Designing a nanobody against FagA

The target is the bacterial protein FagA: MTGPLHGFDTQEPAIRELRRKIRYATEADNPQLMSLWLSMEEALAPACAASRWRLYVAEFQLLLDTLADDLIPAHWRTLCMDQIYRPLAALSRIADGESRRRQLNRLLYELRTTSHFFQASLTG

The starting nanobody is: QLQLVESGGGLVQAGGSMRLSCAASGSIFFYEVGWHRQAPGKQRELVAAIEDDTTKYDDSVKGRFTISRDNTKNTVYLQMNSLKVEDTAVYYCARFVYYEDGDYYWGQGTQVTVSS

Predicted starting complex, target first:
């Protein structure tokens, strides 16, 4: 099974391009792109639980970075906030052991903090 | 954006030890972070990486180098023991970014020179 670091990294140009489109909102008028991205990641996901854990963390990271980025349109950031629960649910299903649960709790903390600042920024 | 600042490099004699530090301006806790090096006339190569509690080392440094991190300080360390002249290089701290074409955010680098 995957050693650290690259077990989910696909060389498919289409999914690499899709990741960038989500992160930088280059097709923000197409919200179905979010569902397409998560579906393609799952279809190409490795079978190994360790590699799937890293994939779901990476999906979470992308959505969180996008949510935290003030240069991204607010409607797209809102979609990220709504969709980030998909990788979180996946992580919850496969979390095994204390270390994984501590990491999951830390991710939840980061989400609460980032969501708070984003929602506060809408009060202008 | 994210800043990575390396420190701890310098001149050391062969057989000696040195510890590099990489301070990050943002969280590194759930990212892959690591050290790469570039010797004169060579391409940049992975030295060591850490993600969560899992580590990976280039074969040329196994048993001599140890990567670690302190998530509360957003800092990654590289402990280098039994240094050899061929370890001479610029050492770069890096954070993996799976949605970027370059795959990494890079620090500015710190020079390590091992004299015989």
């Amino acid at each position: 099974m995957t050693g650290p670091l690259h077990g989910f990294d696909t060389q498919e140009p289409a999914i690499r391009e899709l990741r960038r489109k989500i992160r930088y909102a280059t097709e923000a008028d197409n919200p179905q792109l979010m569902s397409l991205w998560l579906s393609m990641e799952e279809a190409l996901a490795p079978a190994c639980a360790a590699s799937r854990w890293r994939l779901y963390v990476a999906e979470f990271q992308l959505l969180l970075d996008t949510l935290a980025d003030d240069l991204i349109p607010a409607h797209w950031r809102t979609l990220c906030m709504d969709q980030i629960y998909r990788p979180l649910a996946a992580l919850s299903r496969i979390a095994d052991g204390e270390s994984r649960r501590r990491q999951l709790n830390r991710l939840l903390y980061e989400l609460r903090t980032t969501s708070h600042f984003f929602q506060a920024s809408l009060t202008g | 954006q994210l800043q990575l600042v390396e420190s701890g490099g310098g001149l050391v004699q062969a057989g000696g030890s040195m510890r590099l530090s990489c301070a990050a301006s943002g969280s590194i806790f759930f990212y892959e972070v690591g050290w790469h090096r570039q010797a004169p006339g060579k391409q940049r190569e992975l030295v060591a990486a850490i993600e969560d509690d899992t580590t990976k080392y280039d074969d040329s440094v196994k048993g001599r180098f140890t990567i670690s991190r302190d998530n509360t300080k957003n800092t990654v360390y590289l402990q280098m023991n039994s240094l050899k002249v061929e370890d001479t290089a610029v050492y770069y701290c890096a954070r993996f970014v799976y949605y970027e074409d370059g795959d990494y955010y890079w620090g500015q680098g710190t020079q390590v020179t091992v004299s015989s």

Every structure and binding effect we discuss is computed, and none has been measured.

We begin with Y99F+D101I, which ranks far worse than the start, our working design for now. Both mutations lie in the binder's CDR3 loop, numbered sequentially rather than by an antibody scheme. Tyr99 nestles against the target's Arg19, Arg23 and Leu62 and hydrogen-bonds to Asp65, while the binder's Asp101 forms a salt bridge with FagA's Arg20. The candidate removes both hydroxyl and charge, and yields no reliable pose. Either loss could be responsible.

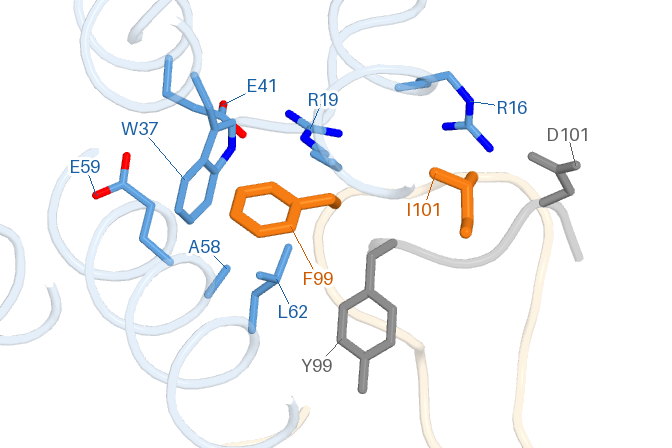
Y99F+D101I laid onto the earlier pose near FagA's Arg16, Arg19 and Leu62, with old side chains gray, new ones orange and target residues blue. Each close-up shows one of several predicted models, with close polar atoms joined by dashes; some don't hold up in repeat predictions, and the text doesn't count them.

With D101E+D103E, the ranking stays about level. Both CDR3 acids grow by one carbon. Position 101 switches its salt bridge from the target's Arg20 to Arg16, and position 103, previously paired with Arg16, loses steady contact. New CDR2 contacts with FagA's Ser99 and Leu5 may compensate. A tie leaves the working design unchanged.

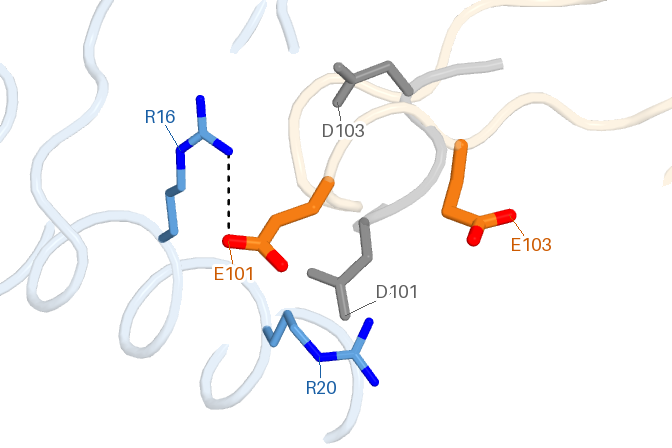
D101E+D103E beside the target's Arg16 and Arg20.

Shortening two acids, in E32D+E100D, is predicted to impair binding. In CDR1, residue 32 trades packing against the target's Leu5 for a salt bridge with Arg54. In CDR3, Asp100 keeps the hydrogen bond and packing that glutamate has with FagA's Tyr24. The lost packing may matter, and evidently a new salt bridge guarantees nothing.

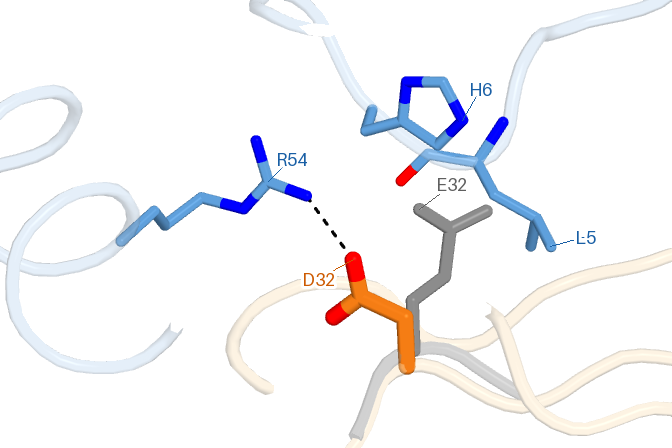
E32D among FagA's Leu5, His6 and Arg54.

The candidate T55I+Y99L underperforms in silico. Thr55, in CDR2, has no steady hold on the target, so suspicion falls on position 99, where leucine offers neither a ring nor a hydrogen bond to FagA's Asp65. That remains an inference, because the candidate cannot be placed with confidence.

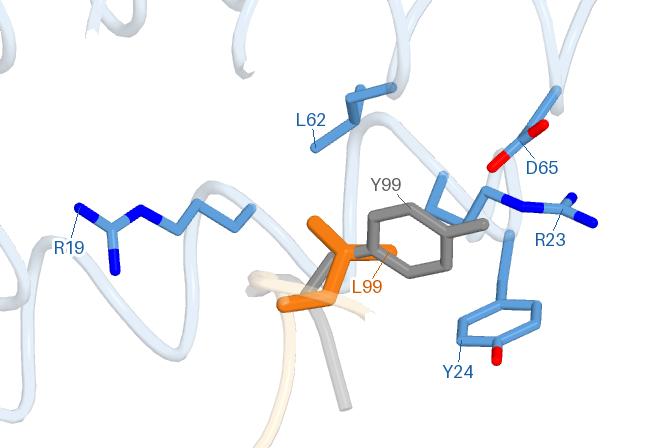
Y99L with the target's Arg19, Arg23, Leu62 and Asp65.

Y31A+E51N is expected to leave affinity about the same. Alanine in CDR1 gives up tyrosine's packing against the target's Gln61 and its hydrogen bond to Asp65, while Asn51 in CDR2 rests on FagA's Leu5 as glutamate does. Fresh hydrogen bonds to the target's His6 and Ser99 may offset the losses. Neither mutation is kept.

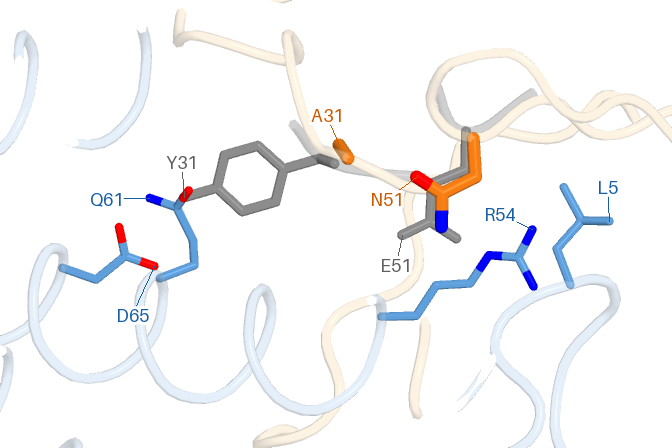
Y31A+E51N near FagA's Leu5, Arg54, Gln61 and Asp65.

Next comes S27N+Y99N, and it ranks far worse. Ser27 in CDR1 only grazes the target's Glu110, whereas Tyr99 is closely engaged. Asparagine can donate a hydrogen bond, but is probably too small to cover FagA's Leu62 and the arginine stems while reaching Asp65. There is no dependable pose to check this against.

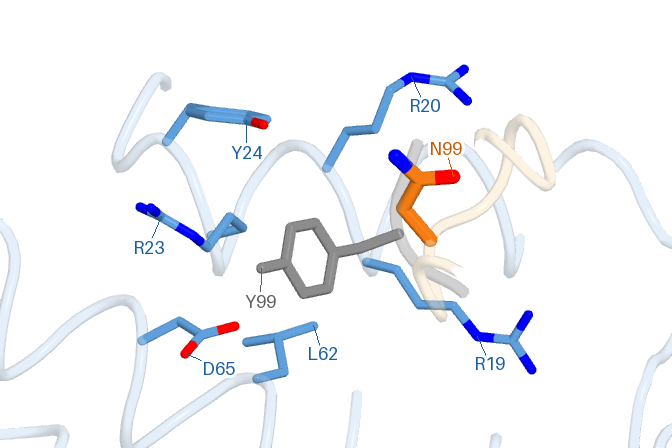
Y99N superimposed on the earlier pose, by the target's Arg23, Leu62 and Asp65.

E100Y+D101E is expected to reduce affinity. Residue 100 leaves the target's Tyr24 to pack and hydrogen-bond with Arg20. Residue 101 loses its salt bridge to that arginine and merely brushes FagA's Asp9 and Gln11. Removing an acid beside this positively charged helix may be part of the cost.

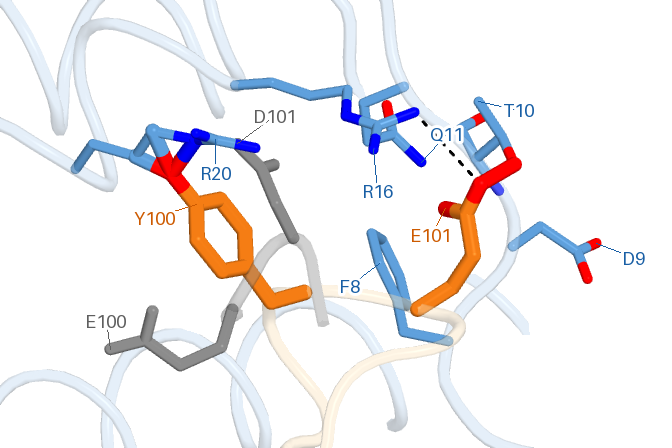
E100Y+D101E near FagA's Asp9, Gln11 and Arg20, with the old binder laid onto the new pose.

Now take F29E+Y98L, which outperforms the working design in silico. In CDR1, Phe29 leans on the target's Arg106, and glutamate turns that contact into a salt bridge. In CDR3, Leu98 keeps tyrosine's packing against FagA's Phe8, Arg19, Ala58 and Leu62 and adds Glu59. The binder's Phe96 also settles against Phe8, although its Phe30 loses a backbone hydrogen bond to the target's Gln61. Charge pairing, a more compact side chain, or both could explain the gain. This becomes the working design.

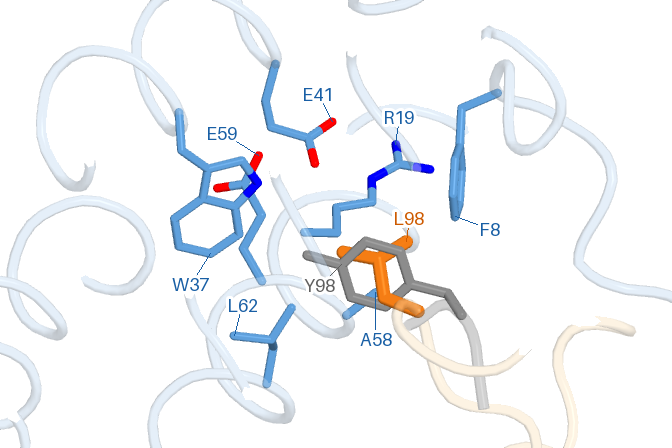
Y98L surrounded by the target's Phe8, Arg19, Ala58, Glu59 and Leu62.

From there, E29F+V97S is predicted to impair binding severely. Restoring phenylalanine removes the salt bridge to FagA's Arg106. Val97 in CDR3 makes no steady target contact, but may support the loop in a way serine cannot. With no trustworthy pose, we cannot separate these explanations.

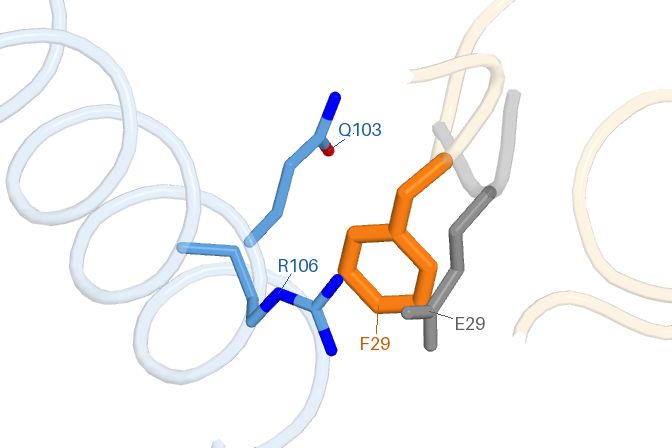
E29F laid onto the earlier pose beside FagA's Gln103 and Arg106.

F96S+Y99V, both in CDR3, ranks worse. Serine gives up the packing against the target's Phe8. Valine still touches FagA's Arg23, Tyr24 and Leu62 but cannot hydrogen-bond to Asp65. The binder also shifts, and its Glu51 loses a salt bridge to the target's Arg54, so the damage may extend beyond the mutated sites.

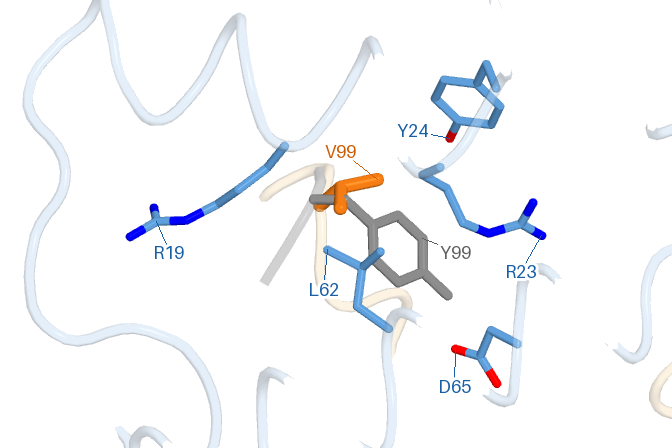
Y99V among the target's Arg23, Tyr24, Leu62 and Asp65.

For E29L+D52F, predicted binding hardly changes. Glu29 and CDR2's Asp52 surrender salt bridges to the target's Arg106 and Arg100. In exchange, leucine lies against Arg106, and phenylalanine against FagA's Arg102 and Gln103. Arginine has a hydrocarbon stem as well as a charged tip, so packing can plausibly replace charge pairing here. We keep the working design.

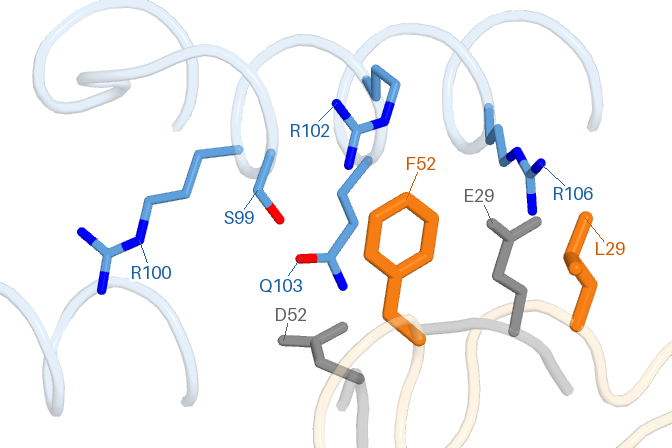
E29L+D52F along FagA's Arg100, Arg102, Gln103 and Arg106.

D52E+L98F underperforms by a wide margin in silico. The longer acid at 52 loses the salt bridge to the target's Arg100 and only skims Gln103. Phe98 has the same target neighbours as leucine, but the binder's Phe96 leaves FagA's Phe8, and its Ser27 loses a hydrogen bond to Glu110. A ring at 98 may crowd the loop, though these contacts do not clearly explain so large a drop.

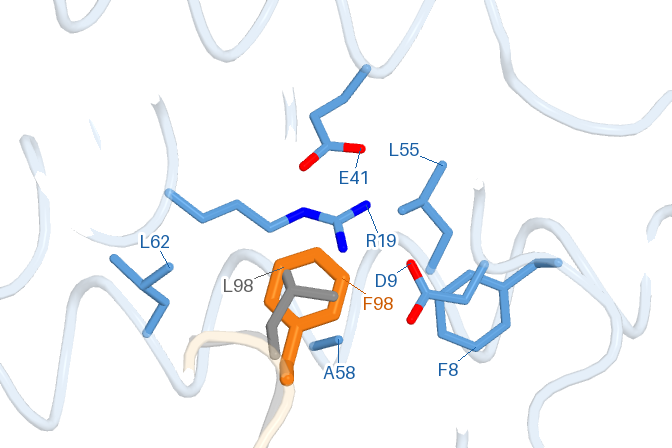
L98F with the target's Phe8, Arg19, Ala58 and Leu62.

With L98Y+Y104A, we expect reduced affinity. The pose moves, and Tyr98 lies against the target's Val57 and Ala58 with a backbone hydrogen bond to Gln61, away from leucine's other partners. Alanine at 104 in CDR3 drops a faint contact with FagA's Gly3 and Pro4. Neighbouring binder residues let go of the target's Phe8 and Tyr24, suggesting a less well seated loop.

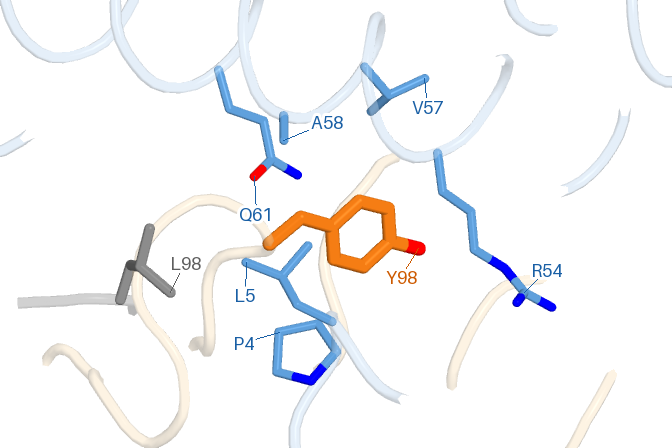
L98Y near FagA's Val57, Ala58 and Gln61, with the old binder laid onto the new pose.

The pair F96Y+E100Q ranks worse. Tyr96 retains the target's Phe8, reaches His6 and hydrogen-bonds to Asp9, while Gln100 preserves the hydrogen bond to FagA's Tyr24. The contacts do not explain the result, although losing negative charge near the target's arginines might.

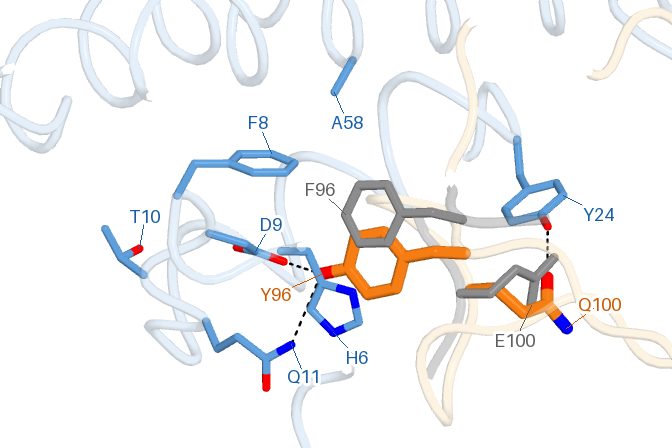
F96Y+E100Q beside the target's His6, Phe8, Asp9 and Tyr24.

L98Y+E100D is predicted to impair binding. Tyr98 keeps most of leucine's neighbours, loses FagA's Glu59 and adds a hydrogen bond to Glu41. Asp100 still bonds to the target's Tyr24. Once more, a ring at 98 coincides with the binder's Phe96 leaving FagA's Phe8, which hints that leucine fits better, though the shorter acid may contribute.

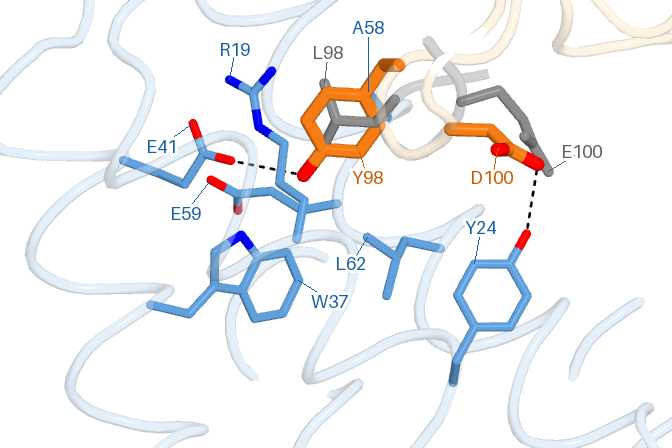
L98Y+E100D with FagA's Tyr24, Glu41, Glu59 and Leu62.

Y99W+D103S performs about as well as the working design in silico. Tryptophan, like tyrosine, covers the target's Arg23 and Leu62 and hydrogen-bonds to Asp65, now in a shifted pose. Serine at 103 drops aspartate's contact with FagA's Thr10. The candidate is not kept, but it suggests that position 99 suits a large ring carrying a hydrogen-bond donor.

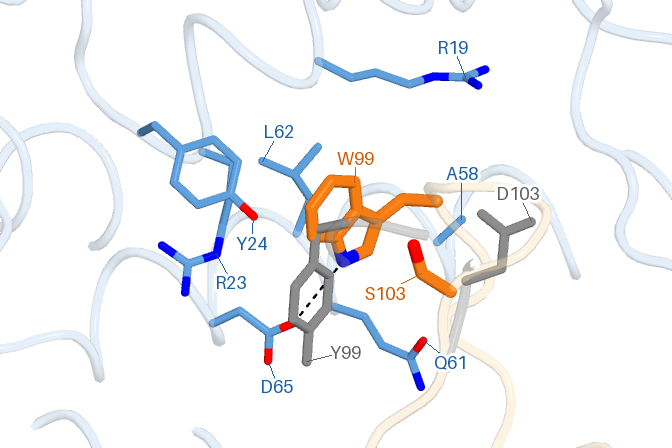
Y99W+D103S near the target's Arg23, Leu62 and Asp65, with the old binder laid onto the new pose.

E32M+D103I is expected to reduce affinity sharply. In the working design, Glu32 rests against the target's Pro4 and Leu5, and Asp103 hydrogen-bonds to its Thr10. Both acids become hydrophobic, and no convincing pose emerges. Perhaps shedding this much negative charge is costly against an arginine-rich surface.

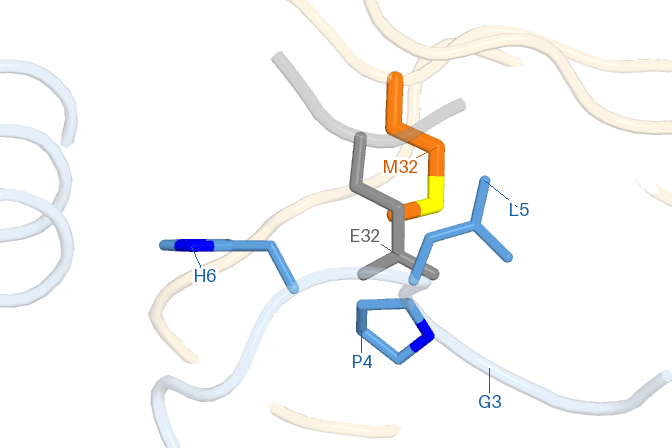
E32M beside FagA's Gly3, Pro4, Leu5 and His6.

Y31F+Y99V ranks far worse. Tyr31 lies against the target's Gln61 and Leu107, and phenylalanine keeps its ring without the hydroxyl. Valine at 99 removes both the ring and the donor to FagA's Asp65. The placement is too uncertain to read new contacts, but the outcome fits our picture of position 99.

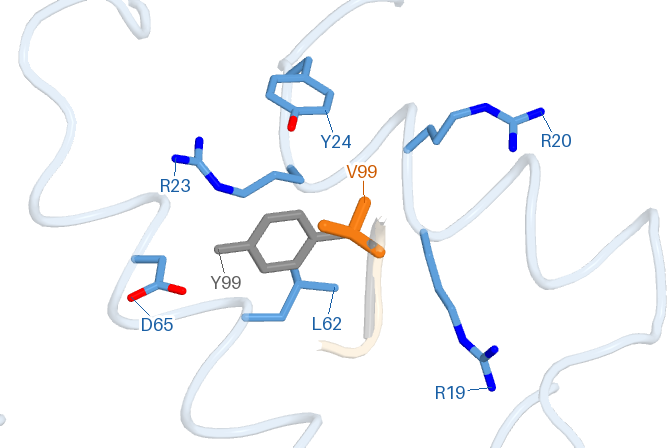
Y99V near the target's Arg19, Arg23, Leu62 and Asp65.

F96R+D103Y is predicted to improve binding. Arg96 gives up packing against the target's Phe8 and only grazes Gly7, while Tyr103 exchanges a hydrogen bond to FagA's Thr10 for a light touch on Tyr24. Those contacts hardly explain a gain. The binder shifts, however, so that Glu29 gains a salt bridge to the target's Arg102, Phe30 reaches its Ser99 and Glu51 its Pro4, while Leu98 leaves its Arg19. The benefit may come from this repositioning, and both mutations are carried forward.

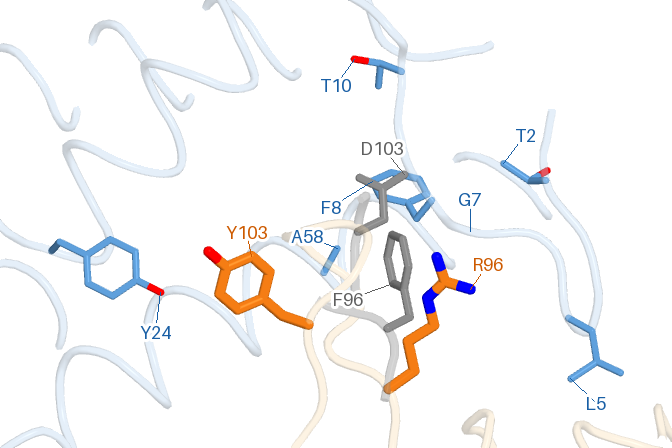
F96R+D103Y with FagA's Gly7, Phe8, Thr10 and Tyr24.

The best design overall therefore carries F29E+F96R+Y98L+D103Y. It ranks far better than the start, with moderate confidence in its predicted interface.

Its sequence is: QLQLVESGGGLVQAGGSMRLSCAASGSIEFYEVGWHRQAPGKQRELVAAIEDDTTKYDDSVKGRFTISRDNTKNTVYLQMNSLKVEDTAVYYCARRVLYEDGYYYWGQGTQVTVSS

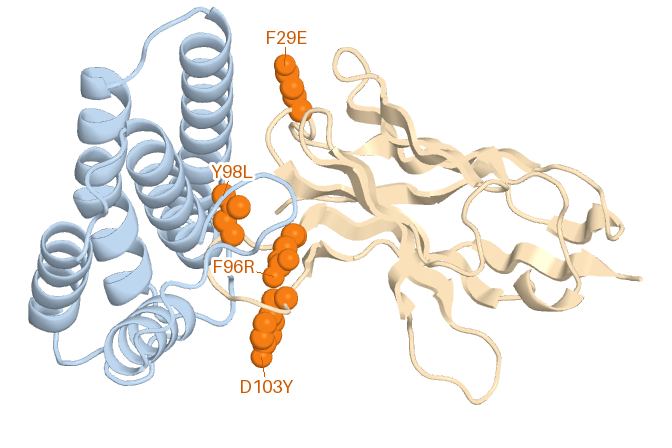
The final complex, with FagA pale blue, the binder pale orange and the side chains that differ from the start as orange spheres.

So what does FagA want from a binder? The predictions favor, most consistently, an aromatic hydrogen-bond donor at binder position 99, covering the target's Arg23 and Leu62 and reaching Asp65. Tyrosine serves, and tryptophan appears tolerated. Beside it they favor leucine at 98, which ends up against FagA's Val57 and Ala58, and glutamate at 100, pairing with the target's Arg20 and Tyr24. The binder's Tyr105 also engages Asp65, though it is never varied.

In CDR1, the favored design sets Glu29 against the target's Arg102 and Arg106, with Phe30 packing along the same helix, although leucine at 29 ties when accompanied by phenylalanine at 52. The binder's Glu32, Glu51, Asp52 and Thr54 gather around FagA's Pro4 and Leu5, with Glu51 also bridging to its Arg54. Arginine at 96 and tyrosine at 103 are favored as a pair, despite little direct contact.

The predictions argue against small or donor-free side chains at 99, rings at 98, replacing Glu100, and making both 32 and 103 hydrophobic. Because every mutation arrives with a partner, these single-position preferences are inferences. And since candidates can gain a hydrogen bond or salt bridge yet rank worse, judge each new contact together with how the rest of the binder sits.